Mutating a minibinder against a Uma2 family endonuclease

The target is a Uma2 family endonuclease from Planctomycetota, possibly a single domain of it.

Target sequence: MLRQLKTIKAQSSAEVVGPEDHGRIMTLAEYRAARGAPGYKYELIDGALVVSPNPIPNHDYWIQYVRNAIAAYARRHLGKVAHISEAAEVEVVGRTAPTRPIPDLSVYDAFPYPPPPSWDDVVPVLVVEVISNRRAAKDTVRNRHLYWQVRGLREYGIINPENAPLAPTLIALRRKRGARTWDERVVPFGRSYRSGALPGLSINLKQKTKE

Starting binder sequence: MIKLNGKEYDLKNIEEAKEFAEDMREVVKEYYKTGKLKGFDSLSAAIFEIFEAFKAAGYNEDNIYEYLAYIVFGPR

Predicted complex (target, then binder):
């Protein structure tokens, strides 16, 4: 039931959005002008506001695990990583309504200086998402389609701790030349994964890189 | 209409759609155990093909992603 959405009664001061606004239709301008109540992530997907809770500690642990591995890689491979963000909108072109998912982690191999005025001016080479619940799991399936439409984006990593929070699986999706869909690799906990988008990056969720 | 391992499913029929989802869920479970995905080049190719088949059968996208989430991740 959509009992929580009463858009007809919305006032002009609706610059503050919260979880009750989940599903609200917004223009890109309205979305960018709005402020979010704390504790939630706010995304615009096909013109609808999508509201999800901020990471719980296990979710954040895996986000930071990967961020730290990529930062260590960046120090060893100068010029390969220009920027890493946990807050970047990713513009998805070719949709009938504005679509800007925000991955848990976005990695850029090019990032201009001075920084651009809009996330629409840059494209990550690699994004990572960590599943925290069933809705997030469904969102990662949708995002396989969305991120495929981002032509400069070469790799999409999904960390799934649902069955084993301390021993997650990594699902790695790579864009290959001439392919019409992602090339998928399922990486069990304890096995190493070598990135295609960041040559020389090796991720093992069981064994931190010493660097 | 979609085929899986020689069997055809009319996705406009809700019972056949559910049967397809159960059968495809078993294919994905076997894929996670063995690394072999019967009937498709990859799981992502299967997801895209299944999405298009459900869309052609008239399902809205949110419903399609519910089926696909079940296929990929199982019940929760």
């Amino acid at each position: 039931m959509l009992r929580q959405l009463k858009t007809i009664k919305a006032q002009s001061s609706a610059e503050v959005v919260g979880p009750e606004d989940h599903g609200r239709i917004m223009t890109l301008a309205e979305y960018r002008a709005a402020r979010g109540a704390p504790g939630y992530k706010y995304e615009l997907i096909d013109g609808a506001l999508v509201v999800s809770p901020n990471p719980i500690p296990n979710h954040d642990y895996w986000i930071q695990y990967v961020r730290n591995a990529i930062a260590a890689y960046a120090r060893r491979h100068l010029g390969k990583v220009a920027h890493i963000s946990e807050a970047a909108e990713v513009e998805v072109v070719g949709r009938t309504a504005p679509t800007r998912p925000i991955p848990d982690l976005s990695v850029y191999d090019a990032f201009p200086y001075p920084p651009p005025p809009s996330w629409d001016d840059v494209v990550p080479v690699l994004v990572v998402e960590v599943i925290s619940n069933r809705r997030a799991a469904k969102d990662t399936v949708r995002n396989r389609h969305l991120y495929w439409q981002v032509r400069g984006l070469r790799e999409y990593g999904i960390i799934n701790p649902e069955n084993a929070p301390l021993a997650p699986t990594l699902i790695a999706l790579r864009r290959k030349r001439g392919a019409r869909t992602w090339d998928e690799r399922v990486v069990p906990f304890g096995r190493s994964y070598r990135s295609g988008a960041l040559p020389g990056l090796s991720i093992n969720l069981k064994q931190k890189t010493k660097e | 209409m979609i085929k899986l391992n020689g069997k055809e499913y009319d996705l406009k029929n809700i019972e056949e759609a559910k049967e397809f989802a159960e059968d495809m869920r078993e294919v994905v479970k076997e894929y996670y155990k063995t690394g072999k995905l019967k009937g498709f080049d990859s799981l992502s190719a299967a997801i895209f093909e299944i999405f298009e088949a459900f869309k052609a059968a008239g399902y809205n996208e949110d419903n399609i992603y519910e089926y696909l989430a079940y296929i990929v991740f199982g019940p929760r």

All structures here are computer models, and all effects on binding are predicted from them rather than measured.

Engineered into the starting binder, our first parent sequence, leucine in place of Ser42 is predicted to loosen binding greatly. This loop serine only grazes the target's Thr181 and Trp182. A larger side chain may not fit there, but the variant cannot be placed reliably on the target, so that is a guess. Ser42 stays.

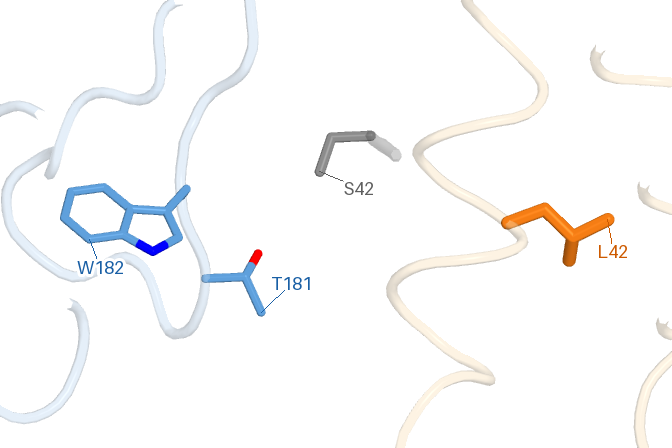
Leucine in place of Ser42, overlaid on the earlier pose near target Thr181 and Trp182, with the old side chain gray, the new one orange and target residues blue. The close-ups each come from a single predicted structure, whose polar contacts are dashed; a bond that most other predictions lack is treated as absent in the text.

With aspartate in place of Ser44, the binder roughly matches the parent sequence in predicted binding. In helix 2, the serine's hydrogen bond to target Arg144 becomes a salt bridge, but binder Phe48 loses its packing against target Arg144 and Trp148. Gain and loss may cancel, and the serine is retained.

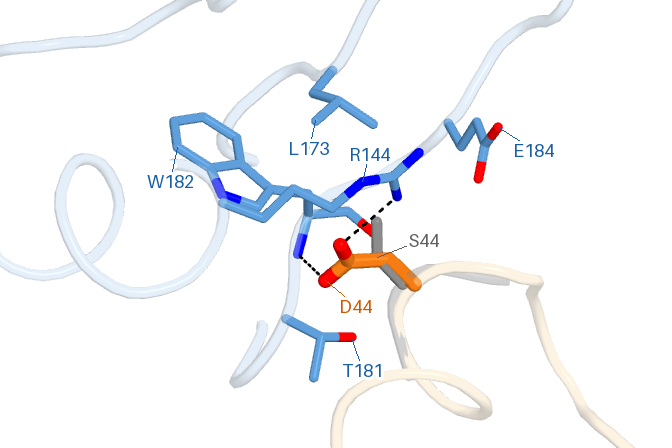
Aspartate in place of Ser44, with target Arg144, Thr181, Trp182 and Glu184.

If aspartate is put in place of Glu66, the target is predicted to find the binder a tighter partner. Both acids form a salt bridge from helix 3 to target Lys138, though only glutamate also packs against it. Perhaps the shorter side chain gives up less freedom in pairing the charges. Asp66 is carried forward.

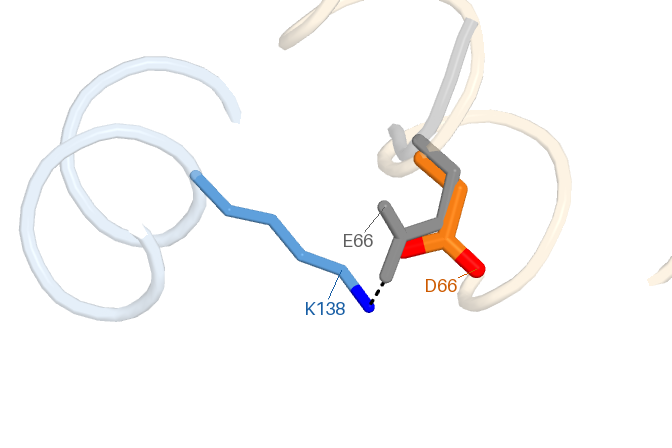
Aspartate in place of Glu66, with target Lys138.

Introduced into this new parent sequence, alanine in place of Phe51 weakens predicted binding. The helix 2 ring rests against target His145, which alanine's methyl group scarcely reaches, so lost packing is the likely cost. Phe51 stays.

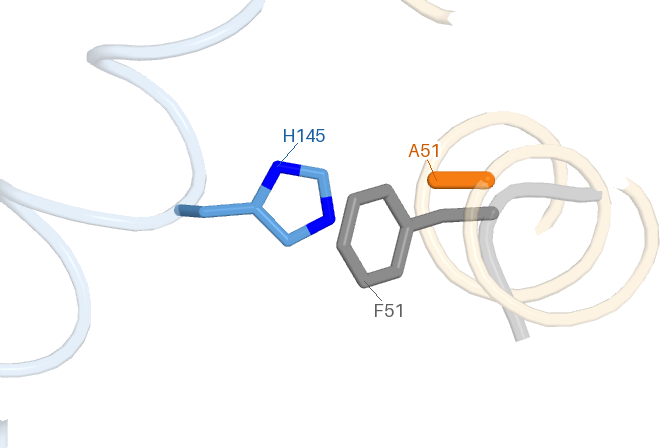
Alanine in place of Phe51, with target His145.

The trial of alanine in place of Asn63 outperforms the parent sequence in the predictions. Neither residue makes a lasting contact with the target, so the contacts do not explain the gain. Alanine favors helices and might steady helix 3. The mutation is kept.

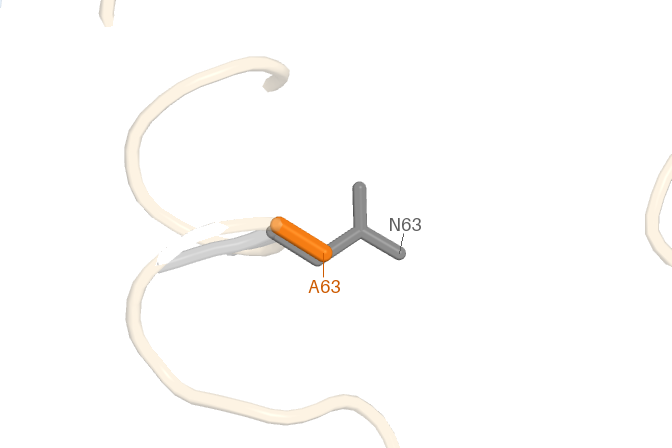
Alanine in place of Asn63, with no target residue near enough to draw.

Given aspartate in place of Glu52 and threonine in place of Ala69, the binder is expected to be a tighter partner. Position 52, in helix 2, has no persistent target contact either way. In helix 3, Ala69 packs against target Lys138 and makes a backbone hydrogen bond to Arg134. Threonine loses that bond but nestles against both residues and target Ala137. Binder Ser44 also regains a backbone hydrogen bond to target Glu184. Broader packing is a plausible cause, though neither mutation is tested alone. Both are carried forward.

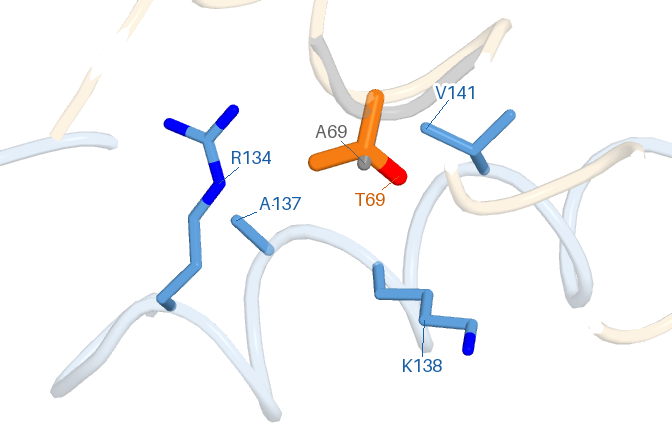
Threonine in place of Ala69, with target Arg134, Ala137, Lys138 and Val141.

Built into the parent sequence together, methionine in place of Ile47 and tyrosine in place of Phe51 loosen modelled binding. On helix 2, methionine keeps isoleucine's contact with target Arg144 and adds Val141, while tyrosine still lies against target His145. However, binder Tyr65 loses its hydrogen bond to that histidine, which may outweigh the added packing. Neither mutation is kept.

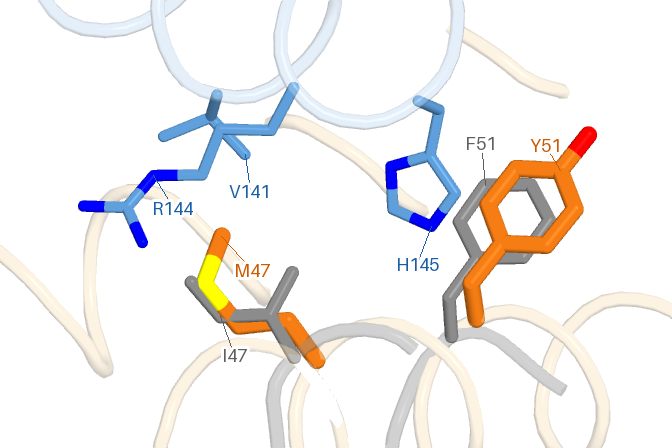
Methionine in place of Ile47 and tyrosine in place of Phe51, with target Val141, Arg144 and His145.

A variant with glutamate in place of Tyr31 and tyrosine in place of Phe73 is predicted to underperform the parent sequence. The helix 3 ring at position 73 still covers target Ile131, Ala137 and Val141, and gains a hydrogen bond to Thr140. In helix 1, glutamate gives up Tyr31's packing against target Val186. Either that loss or the cost of burying a hydroxyl could be responsible, and the pair is dropped.

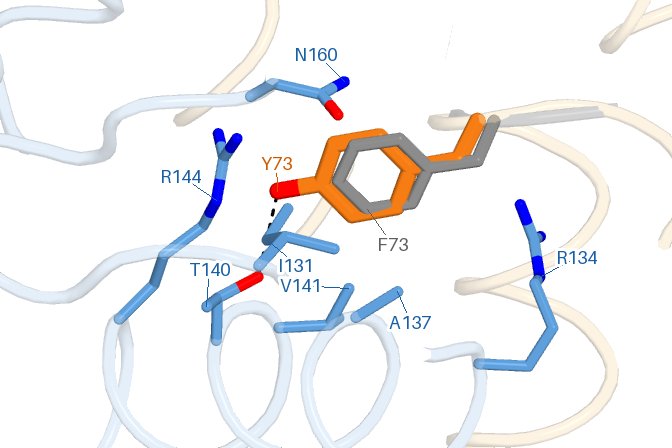
Tyrosine in place of Phe73, with target Ile131, Ala137, Thr140 and Val141.

If the binder takes leucine in place of Phe51 and leucine in place of Arg76, it is predicted to be a far looser partner. Leu51 still meets target His145, but binder Tyr65 loses both its packing and its hydrogen bond there. At the binder's tail, Leu76 forfeits arginine's salt bridge to target Glu162 and most of its contact with Arg134. Both sites could contribute, and the parent sequence stands.

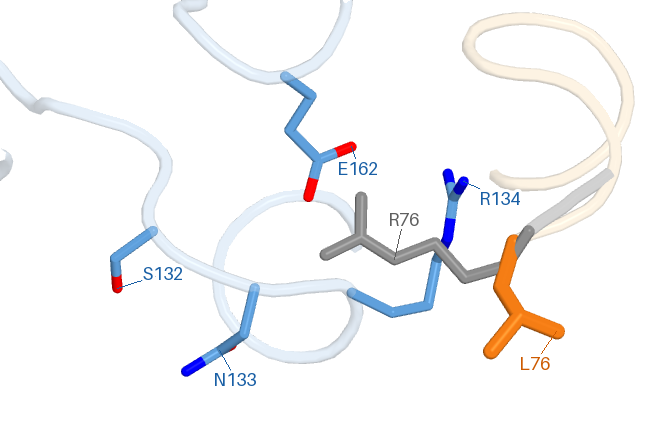
Leucine in place of Arg76, with target Arg134 and Glu162.

Engineered into the parent sequence, histidine in place of Phe48 sharply weakens predicted binding. From helix 2, phenylalanine spans the target's Arg144, His145, Trp148 and Thr181, whereas histidine retains only His145 and Thr181. Binder Ser44 also trades its hydrogen bonds to target Arg144 and Glu184 for one to the Trp182 backbone. The pocket seems to need the larger, less polar ring, and Phe48 stays.

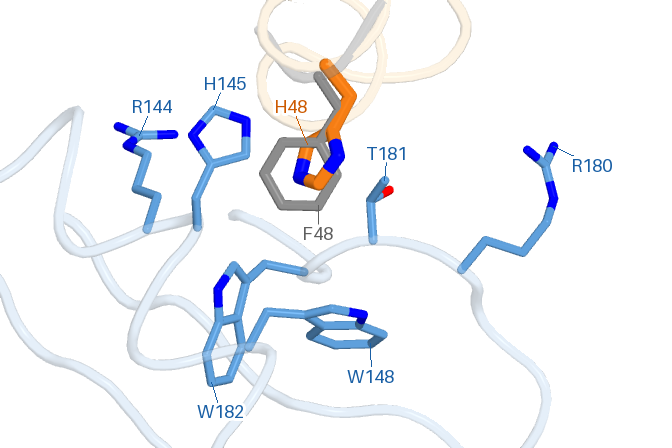
Histidine in place of Phe48, with target Arg144, His145, Trp148 and Thr181.

The trial of alanine in place of Pro75 comes out about level with the parent sequence in computed binding. This loop proline only brushes target Arg134, and alanine makes no regular contact, so there is probably little to lose. The mutation is not adopted.

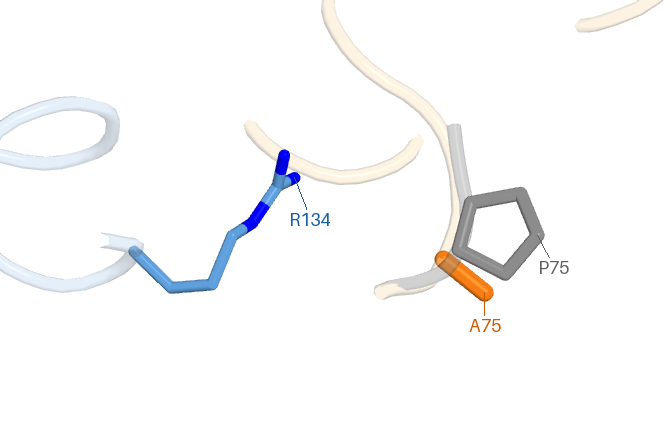
Alanine in place of Pro75, with target Arg134.

With tyrosine in place of Thr69, the target is expected to find the binder a much looser partner. Threonine sits against target Arg134, Ala137 and Lys138, where an aromatic ring may be too bulky. No dependable model of the complex emerges to confirm this. Thr69 stays.

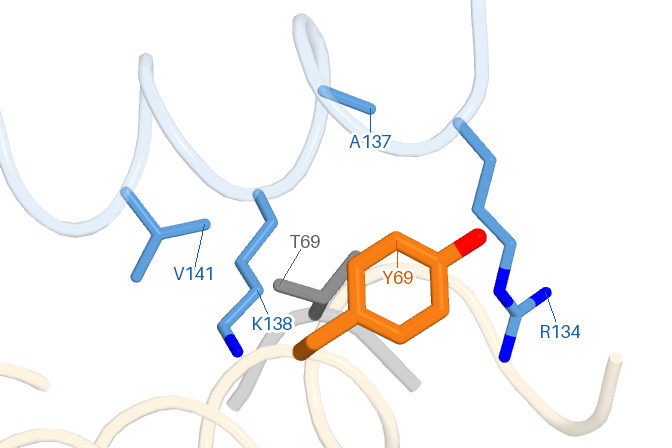
Tyrosine in place of Thr69, with target Arg134, Ala137, Lys138 and Val141.

Introduced together, aspartate in place of Ser44 and glutamate in place of Asp66 greatly loosen predicted binding. Asp44 again forms a salt bridge with target Arg144, and Glu66 packs and pairs with target Lys138, so the contacts offer little explanation. The first mutation was neutral in an earlier background and the second reverses a gain, but their shares here are unknown. Both are set aside.

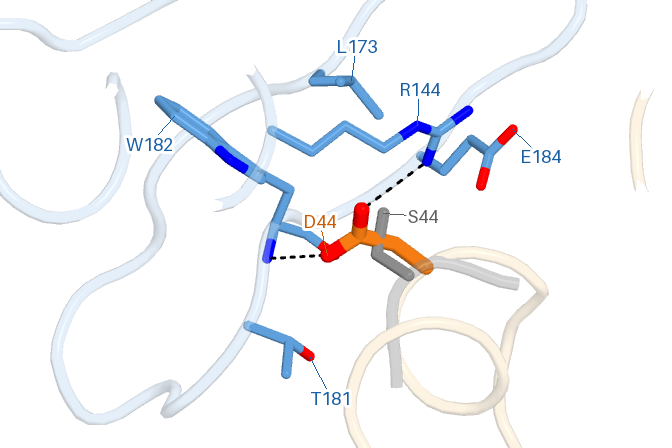
Aspartate in place of Ser44, with target Arg144, Trp182 and Glu184.

A binder with arginine in place of Tyr31 roughly matches the parent sequence in the predictions. Arginine exchanges packing against target Val186 for a salt bridge to Glu184. Meanwhile, binder Tyr32 leaves Val186, and binder Ser44 loses its backbone hydrogen bond to Glu184. The new charge pair may just offset these losses. Tyr31 is retained.

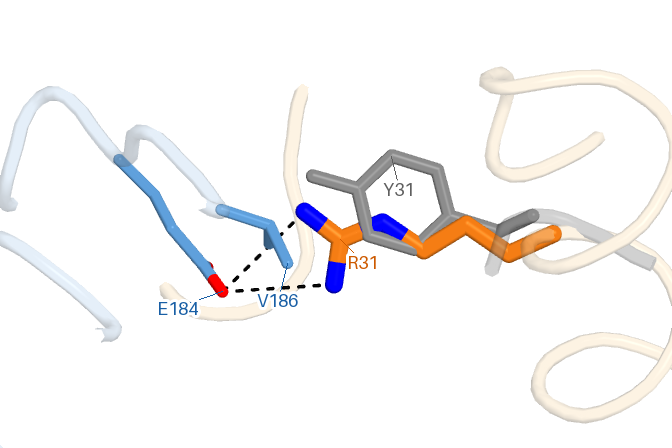
Arginine in place of Tyr31, with target Glu184 and Val186.

If valine goes in place of Ser44 and glycine in place of Ile47, the binder is predicted to be a far weaker partner. Both positions let go of target Arg144, and position 44 also leaves Trp182 and Glu184. The binder shifts, parting its Tyr31 and Tyr32 from target Val186 and its Leu43 from Glu184. Valine lacks serine's hydroxyl, while glycine removes packing and tends to destabilize helices, so either could unseat helix 2. Neither is kept.

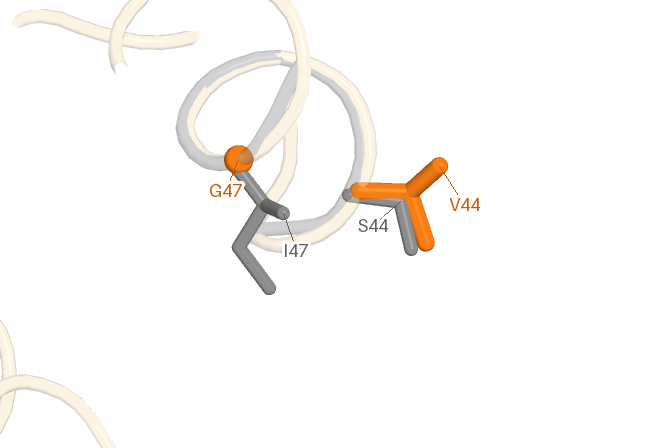
Valine in place of Ser44 and glycine in place of Ile47, with the old binder overlaid on the new pose and no target residue near enough to draw.

The best design overall carries aspartate in place of Glu52, alanine in place of Asn63, aspartate in place of Glu66 and threonine in place of Ala69. It is predicted to bind far better than the start, and its interface is modelled with confidence.

Final binder sequence: MIKLNGKEYDLKNIEEAKEFAEDMREVVKEYYKTGKLKGFDSLSAAIFEIFDAFKAAGYNEDAIYDYLTYIVFGPR

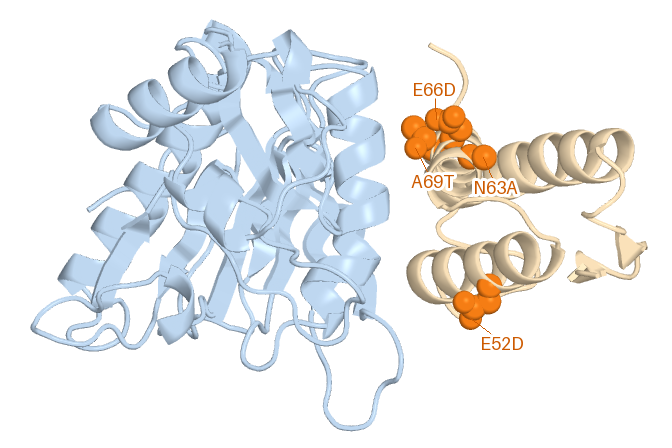
The final complex, with the target pale blue, the binder pale orange and side chains that differ from the start as orange spheres.

Against this target, the predictions favor a binder whose helices 2 and 3 carry most of the interface. On helix 2, they favor phenylalanine at 48 for the pocket by target Trp148, and at 51 against target His145. A small hydrogen-bonding residue at 44 and isoleucine at 47 suit target Arg144. On helix 3, they favor the short acid at 66 for target Lys138 and a compact residue such as threonine at 69.

The best model also has binder Tyr65 bonded to target His145, Phe73 on the target's nonpolar patch around Val141, Tyr31 and Tyr32 on target Val186, and Arg76 paired with target Glu162, though their individual worth is less certain. The predictions argue against bulk at binder positions 42 and 69, smaller side chains at 48 and 51, and stripping the contacts from 44 and 47 together. They also caution against adding a contact at the expense of a neighbor's, since a new salt bridge or hydrogen bond does not by itself ensure a gain.